The target is a UvrD-like helicase C-terminal domain-containing protein from Acidimicrobiales.

Target sequence: MTDEQSEKLDGLAEVVRSELDAVGAGNLAVIAADSQAEDIEGALERAGVEFGRPTRRGLDARVTVVPVGLVKGLEVDGAIVVEPARILREQAQGMRALYVALTRATKRVAVVHVEPLPAALCD

Starting nanobody, numbered sequentially: QLQLVESGGGLVQAGGSLRLSCTASGSTDPMGWFRQGPGKEREFVAYISGSGGSTYYADSVKGRFTISRDNAKNTLYLQMNSLKSEDTAVYYCAAIKFSGGYADPVWGKGTRVTVSS

Co-folded model of the target and the binder:
């Protein structure tokens, strides 16, 4: 993890708090490449943000960190998608995984990234 | 607000073909199709990039379904060939518009496809 990426993850808690305010009483998923989920959990824990993980009961907490491999069937009020380029690069059928992640929320999706957004999303 | 309207659903015999359309009220970035069968979760079907240059398909439809778009008409298509009973579902169009650090997903109301044997 680069210094720039580490600094971006340290700022993630601010984005989570802002998006929680935006969704009101709803729930929020923080979605990232499977390999990045633990780093995100660590950053939120250090910042004092309460979060959960996906369970067979669904989402138990207002904020849930969701590895992108587990987003099938998930529906949330808001989402934060972290590092689309990493999801595209690292996941099997990466573009499918990314598109599914970007369409999980019913209200809004924030995108947090250091790497440029993949051209396939923007073009 | 961006709006999506699907059309082209209906009843078709197994082995048959059907073409779905989705017209957007304005320009979009990527678009795609999802479907929800009876008692099932909504599942991904196909994706196409904003320019139309990149496409992706669920394994269950690969080789049978073709996604395409006509950006001059703001219209997305799904050509469905060799239809099977398991293709029975409500098909939803989804589009994304990116702006200012946000992705704005928009969904259509869906169009019903029933494949009879």
């Amino acid at each position: 993890m680069t210094d720039e990426q580490s600094e971006k993850l340290d700022g993630l808690a601010e984005v989570v708090r802002s998006e929680l305010d935006a969704v009101g009483a709803g729930n929020l998923a923080v979605i990232a490449a499977d390999s990045q989920a633990e780093d995100i959990e660590g950053a939120l824990e250090r910042a004092g943000v309460e979060f959960g993980r996906p369970t067979r009961r669904g989402l138990d907490a207002r904020v849930t960190v969701v590895p992108v491999g587990l987003v099938k069937g998930l529906e949330v009020d808001g989402a934060i998608v972290v590092e689309p380029a990493r999801i595209l690069r690292e996941q099997a059928q990466g573009m499918r995984a990314l598109y599914v992640a970007l369409t999980r929320a019913t209200k809004r999706v924030a995108v947090v990234h250091v790497e440029p957004l993949p051209a396939a999303l923007c073009d | 607000q961006l709006q999506l309207v699907e059309s082209g659903g209906g009843l078709v015999q197994a082995g048959g073909s059907l073409r779905l359309s989705c017209t957007a009220s304005g320009s979009t970035d990527p678009m795609g199709w999802f479907r929800q069968g009876p008692g099932k979760e909504r599942e991904f079907v196909a994706y196409i990039s904003g320019s139309g240059g990149s496409t992706y398909y669920a394994d269950s439809v690969k080789g049978r379904f073709t996604i395409s778009r006509d950006n001059a008409k703001n219209t997305l298509y799904l050509q469905m060939n060799s239809l099977k009973s398991e293709d029975t579902a409500v098909y939803y169009c989804a589009a994304i518009k990116f702006s200012g650090g946000y992705a704005d997903p928009v969904w259509g109301k869906g169009t019903r496809v029933t494949v009879s044997s």

All structures and outcomes here come from computation, and none has been measured experimentally.

## Round 1

Would glycine in place of Ser49, in the binder's CDR2 loop, strengthen its grip on the target?

Prediction: No, it weakens the grip, so the starting design remains the baseline. Serine rests against target Ala120, and glycine may lose that support. The variant has no reliably modelled binding position.

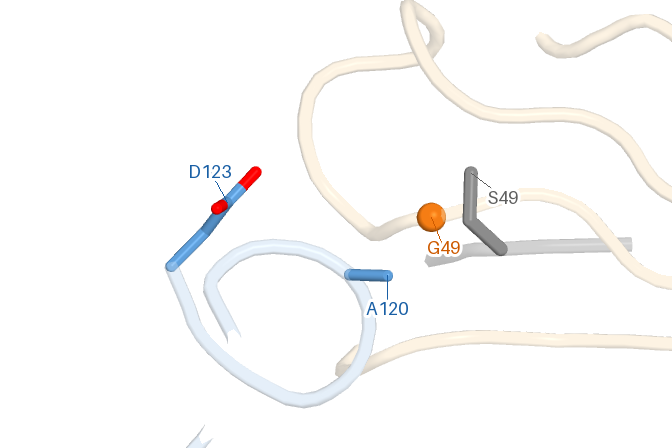
Glycine in place of Ser49 near target Ala120 and Asp123, with the old side chain gray, the new orange and target residues blue. Throughout, dashed lines are the polar contacts of just the one model drawn; the text follows the consensus of the predictions, so the two can differ.

## Round 2

Would asparagine in place of Ser51, methionine in place of Ala94 and valine in place of Ala103 compromise the binder's hold?

Prediction: Yes, probably. The original backbones hydrogen-bond to target Asp123, Tyr99 and Val109, respectively. Larger side chains might disturb these bonds, but no single mutation can be blamed.

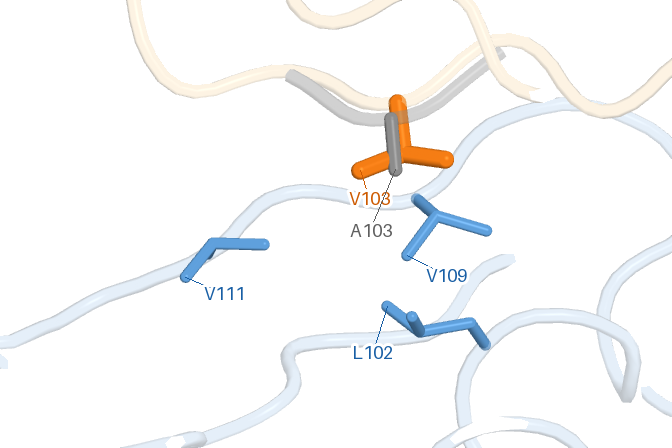
Valine in place of Ala103, near target Leu102, Val109 and Val111.

## Round 3

Can tyrosine in place of Ile96, in CDR3, be regarded as beneficial?

Prediction: No, it is highly detrimental. Isoleucine nestles against Tyr99, Leu102 and Thr103 on a target helix, where a long aromatic side chain with a polar tip probably cannot fit.

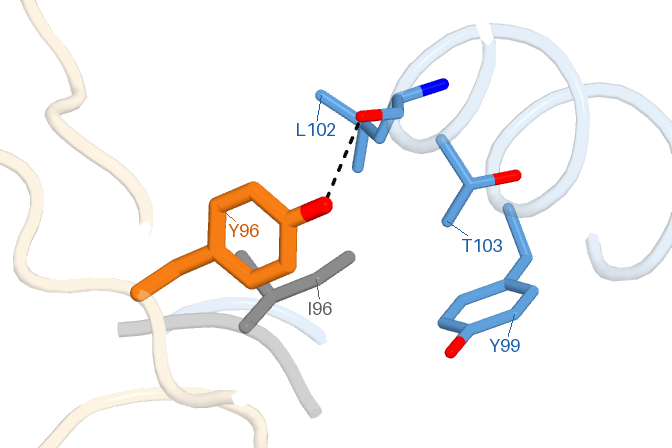
Tyrosine in place of Ile96, near target Tyr99, Leu102 and Thr103.

## Round 4

Is the variant with tyrosine in place of Phe98 going to bind worse?

Prediction: Yes, worse. This CDR3 phenylalanine lies against target Leu121. Tyrosine adds only a hydroxyl, which may be costly to bury on a greasy surface.

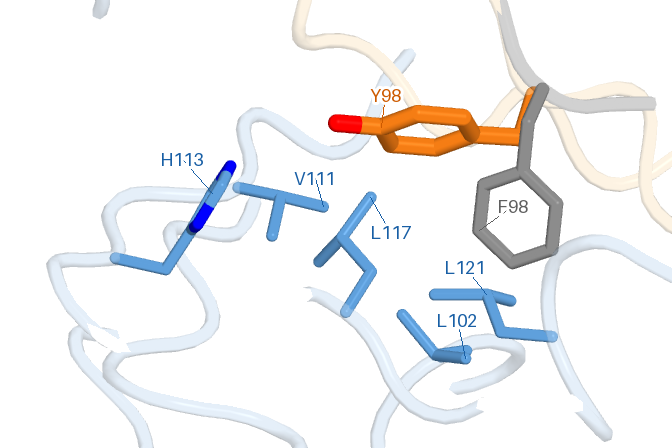
Tyrosine in place of Phe98, near target Leu117 and Leu121.

## Round 5

Should leucine in place of the binder's Gly101 be avoided?

Prediction: Yes, binding drops. Glycine pairs backbone to backbone with Val111 on a target strand. A branched hydrophobic side chain may unsettle this stretch of CDR3.

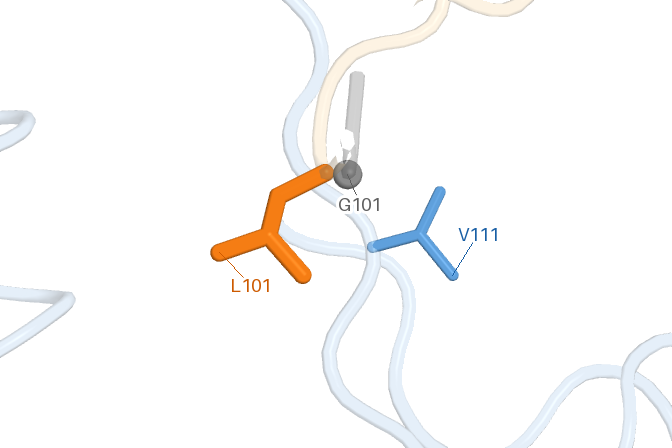
Leucine in place of Gly101, near target Val111.

## Round 6

With threonine in place of Ser49, would the binder lose grip?

Prediction: Yes, its grip would loosen. Threonine keeps serine's hydroxyl but adds a methyl group, suggesting little tolerance for branching beside target Ala120.

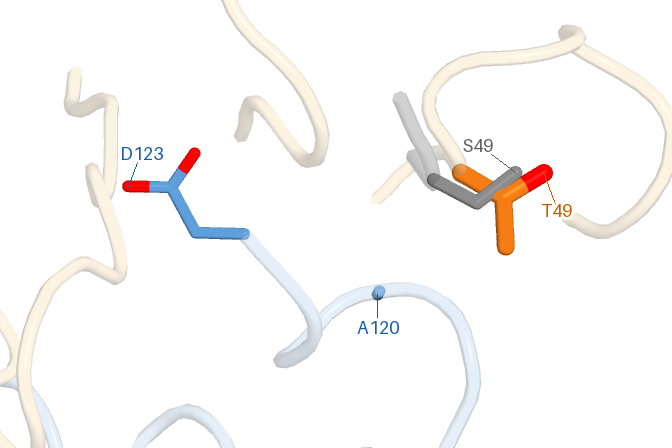
Threonine in place of Ser49, near target Ala120 and Asp123.

## Round 7

Would arginine in place of Ser49 strengthen the binder's grip?

Prediction: No, it weakens it. Although target Asp123 offers an opposite charge nearby, arginine is probably too long for serine's niche against Ala120.

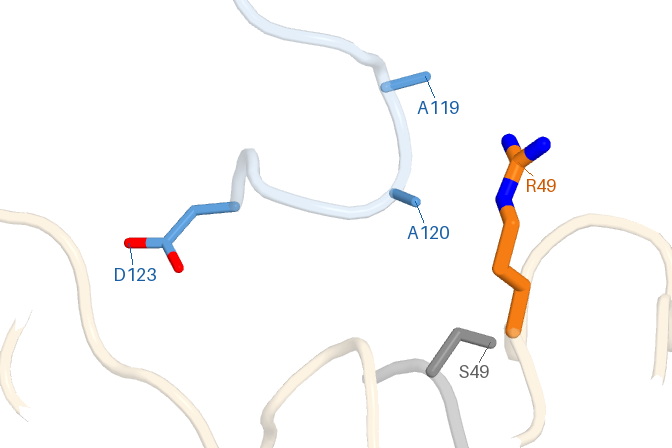
Arginine in place of Ser49, near target Ala119, Ala120 and Asp123.

## Round 8

Would leucine in place of Ser49, with tryptophan in place of both Gly101 and Tyr102, compromise the binder's hold?

Prediction: Yes, that is likely. In the baseline, Ser49 meets target Ala120, Gly101 pairs with Val111, and Tyr102 hydrogen-bonds to Glu19 and Arg108. Added bulk could disrupt any of these, and the modelled complex is too uncertain to say which.

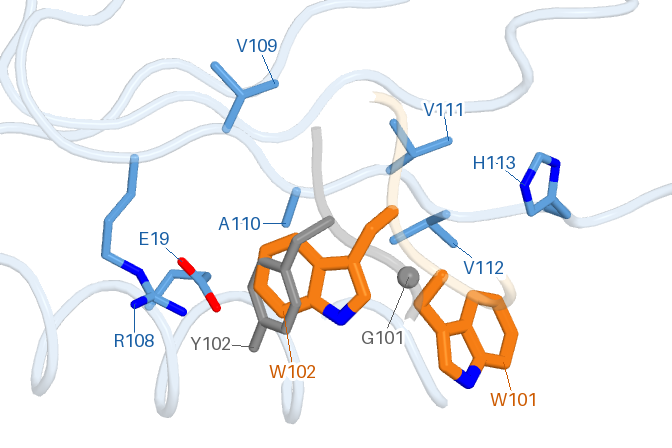
Tryptophan in place of Gly101 and Tyr102, near target Glu19, Arg108 and Val111.

## Round 9

Can valine in place of the binder's Tyr102 be considered beneficial?

Prediction: No, it is detrimental. Tyrosine lies against target Glu19, Arg108 and Ala110, hydrogen-bonding to the charged pair. Valine lacks both its reach and its hydroxyl, which plausibly explains the loss.

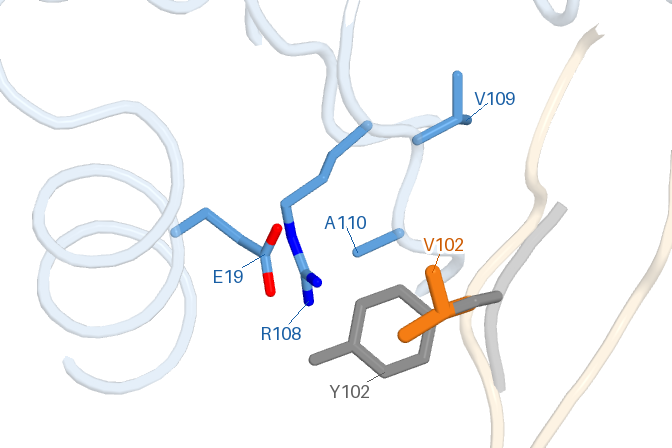
Valine in place of Tyr102, near target Glu19, Arg108 and Ala110.

## Round 10

Is the variant with phenylalanine in place of Ala94 going to bind worse?

Prediction: Yes, worse. At the base of CDR3, alanine's backbone hydrogen-bonds to target Tyr99. A large ring may crowd that tyrosine out of position.

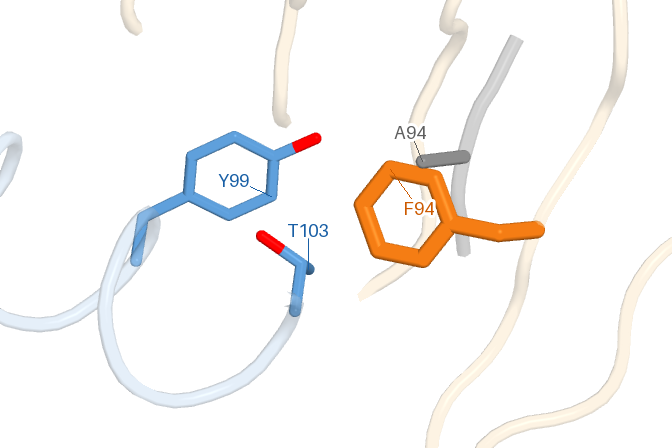
Phenylalanine in place of Ala94, near target Tyr99 and Thr103.

## Round 11

Should a binder with isoleucine in place of both Gly32 and Tyr102, plus valine in place of Phe98, be avoided?

Prediction: Yes, binding drops. Gly32's backbone bonds to target Tyr99, while the two rings cover target Leu121 and the patch around Arg108. Crowding at the glycine or losing either ring could contribute.

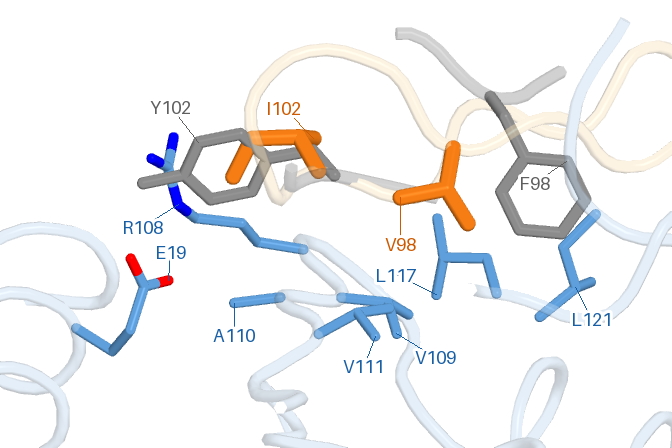
Isoleucine in place of Tyr102 and valine in place of Phe98, near target Glu19, Arg108 and Leu121.

## Round 12

With serine in place of both Gly50 and Tyr102, and asparagine in place of Pro105, would the binder lose grip?

Prediction: Yes, its grip would loosen. Gly50 only grazes the target, while Pro105 rests on target Thr103 and Val109. Serine probably cannot reach tyrosine's partners, Glu19 and Arg108, though that effect is not isolated.

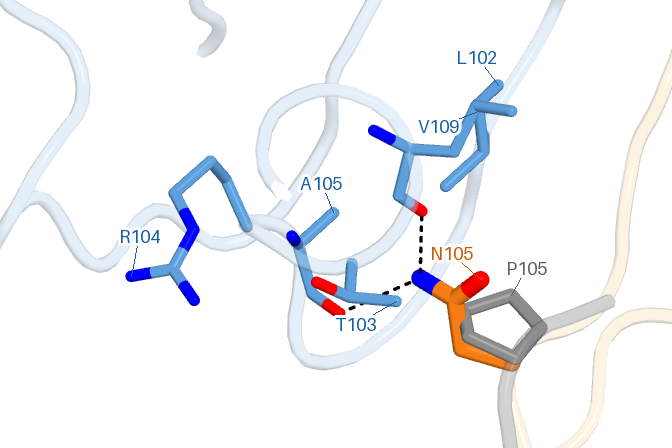
Asparagine in place of Pro105, near target Thr103 and Val109.

## Round 13

Would asparagine in place of Gly101 strengthen the binder's grip?

Prediction: Yes, it strengthens binding and joins the baseline. The backbone bond to target Val111 persists, while binder Tyr56 loses contact with target Met95, and Pro105 with target Thr103. These contacts do not explain the gain. Asparagine may suit the loop's shape better than glycine or leucine.

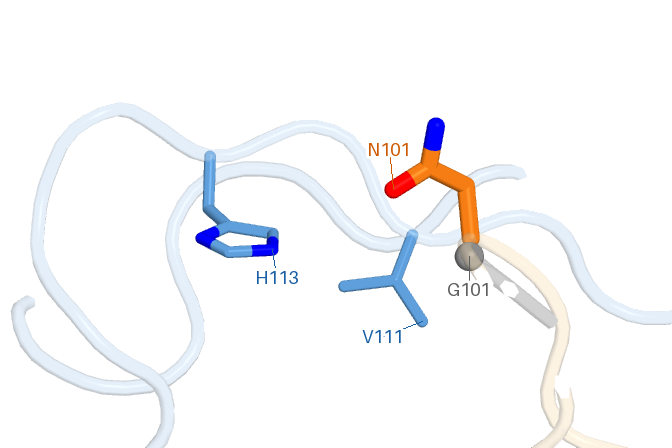
Asparagine in place of Gly101, near target Val111 and His113.

## Round 14

Would asparagine in place of Pro105 compromise the new baseline's hold?

Prediction: Unlikely; the hold stays about the same, and the mutation is not kept. Proline's contact with target Val109 gives way to packing against Thr103 and hydrogen bonds to the target backbone at Leu102 and Ala105. Binder Trp107 loses Thr103, perhaps cancelling the benefit.

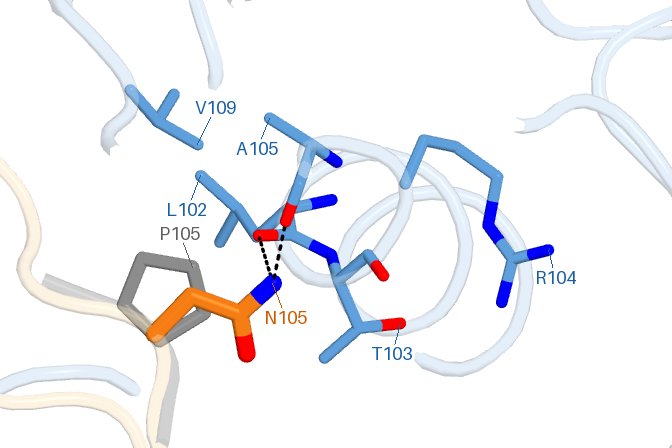
Asparagine in place of Pro105, near target Leu102, Thr103 and Ala105.

## Round 15

Can asparagine in place of both Asp29 and Pro105, with serine in place of Gly50, be regarded as beneficial to the binder?

Prediction: No, the combination is detrimental. Asn105 bonds to target Leu102's backbone and meets Thr103, but Ser50 only brushes the target, and position 29 in CDR1 loses its faint contact with Leu121. Binder Tyr56 trades target Gln93 and Arg96 for Met95. These mixed changes reveal no clear cause.

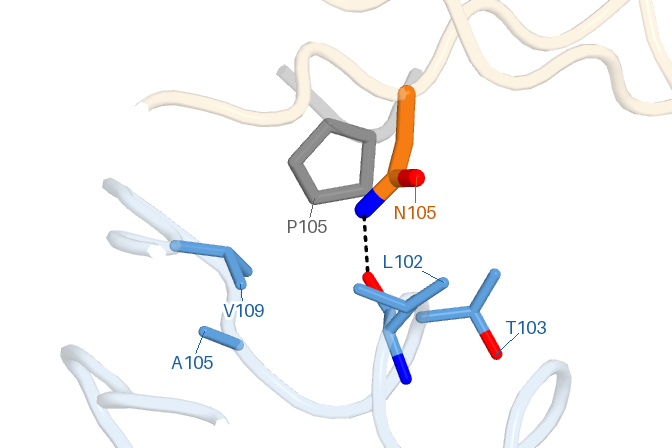
Asparagine in place of Pro105, near target Leu102 and Thr103.

## Round 16

Is the variant with glycine in place of Pro30, serine in place of Gly50 and asparagine in place of Pro105 going to bind worse?

Prediction: No, better, and all three enter the baseline. Position 30 largely releases target Leu121, while Asn105 again bonds to target Leu102. The backbones of binder Ser50 and Ser51 gain bonds to Asp123, and Tyr47 and Ser49 settle against target Ala120. A more flexible CDR1 may let CDR2 sit closer, but the credit belongs to the combination.

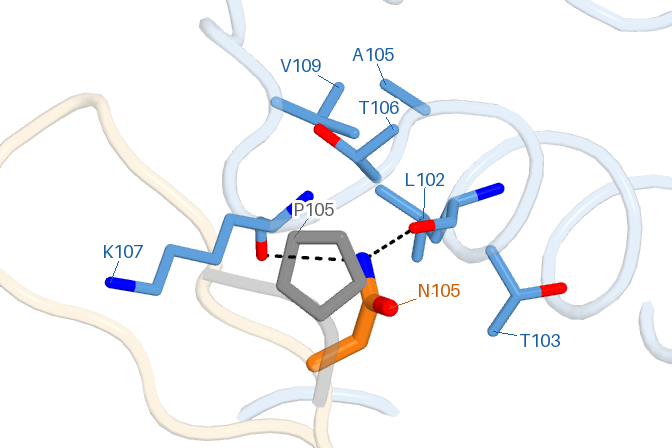
Asparagine in place of Pro105, near target Leu102, Thr103 and Val109.

## Round 17

Should asparagine in place of the binder's Asp29 be avoided?

Prediction: No, it boosts binding and is kept. Either residue only skims target Leu121, but binder Ser50 now also presses against Asp123. Removing a negative charge may ease the approach to the target's acidic end. The same mutation belonged to the weaker variant in round 15, so a combination can conceal a useful change.

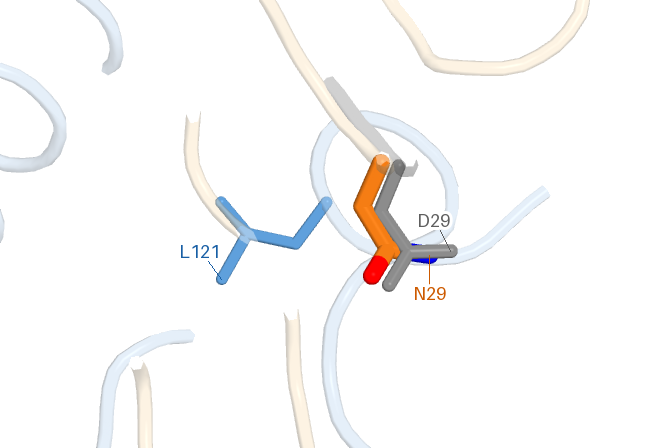
Asparagine in place of Asp29, near target Leu121.

## Round 18

With leucine in place of Gly30, threonine in place of Ser50 and aspartate in place of Tyr102, would the binder lose grip?

Prediction: Yes, its grip would loosen greatly. Aspartate removes the ring and could repel target Glu19. The other mutations might crowd target Leu121 and Asp123, but no dependable structure emerges to separate these explanations.

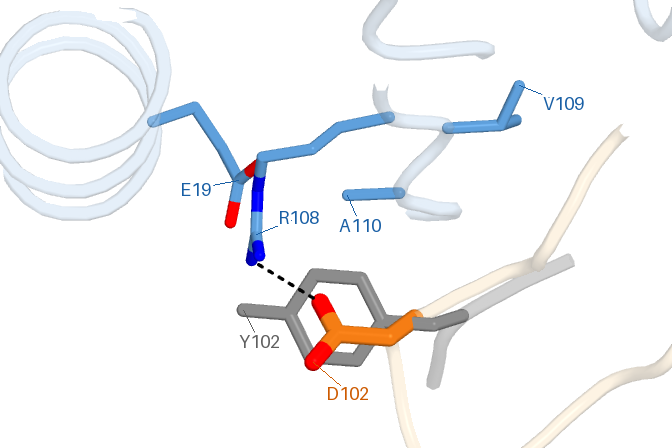
Aspartate in place of Tyr102, near target Glu19 and Arg108.

## Round 19

Would aspartate in place of Asn29, serine in place of Gly53 and glycine in place of Asn101 strengthen the binder's grip?

Prediction: No, they weaken it, and the baseline stands. Ser53 turns a glancing contact with target Asp123 into a hydrogen bond, but binder Ser50 loses its packing there. Gly101 still pairs with target Val111. Undoing two favorable mutations probably outweighs the new bond.

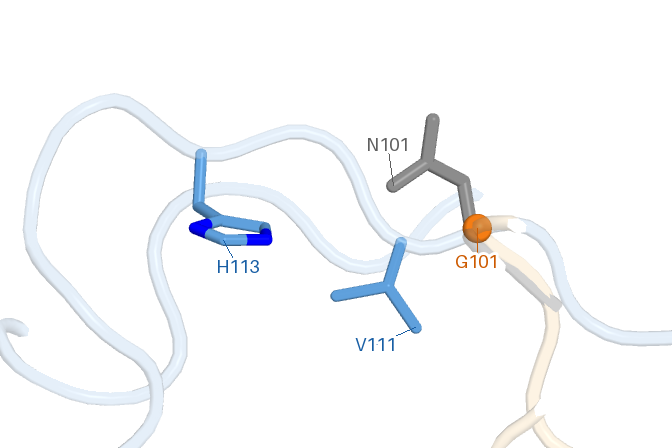
Glycine in place of Asn101, near target Val111 and His113.

## What does this target want from a binder?

The best design comes from round 17 and carries Asn29, Gly30, Ser50, Asn101 and Asn105. It is predicted to bind far better than the start, with moderate confidence in the modelled interface.

Final sequence: QLQLVESGGGLVQAGGSLRLSCTASGSTNGMGWFRQGPGKEREFVAYISSSGGSTYYADSVKGRFTISRDNAKNTLYLQMNSLKSEDTAVYYCAAIKFSGNYADNVWGKGTRVTVSS

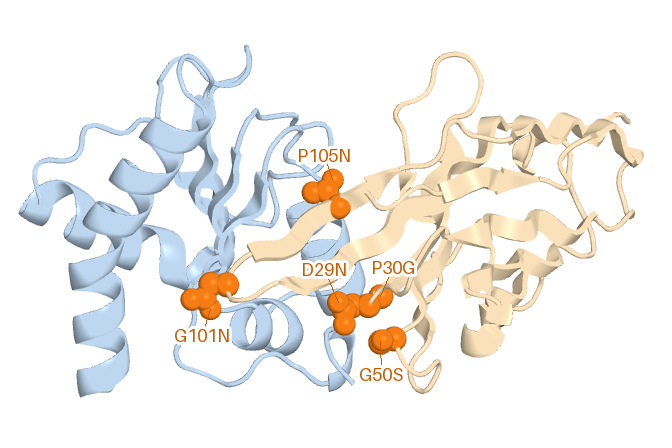
The final complex, with the target pale blue, the binder pale orange and side chains that differ from the start as orange spheres.

The predictions favor a close hydrophobic fit around target Tyr99, supplied by binder Phe34, Phe44, Tyr47 and Ile96, with small Gly32 and Ala94 providing backbone bonds. Binder Phe98 covers target Leu117 and Leu121, while Tyr56 meets target Met95 and Trp107 meets target Thr103.

Along the target strand, they favor backbone pairing from binder Asn101 and Ala103, with Tyr102 reaching target Glu19 and Arg108. Near target Asp123, they favor small polar serines at binder positions 49 to 51, along with uncharged Asn29 in the neighboring loop. Gly30, Ser50 and Asn105 show a benefit only as a set.

They argue against replacing binder Ser49 or Tyr102, and against phenylalanine at 94, tyrosine at 96 or 98, and leucine at 101. Extra bulk or an extra hydrogen bond does not by itself ensure tighter predicted binding.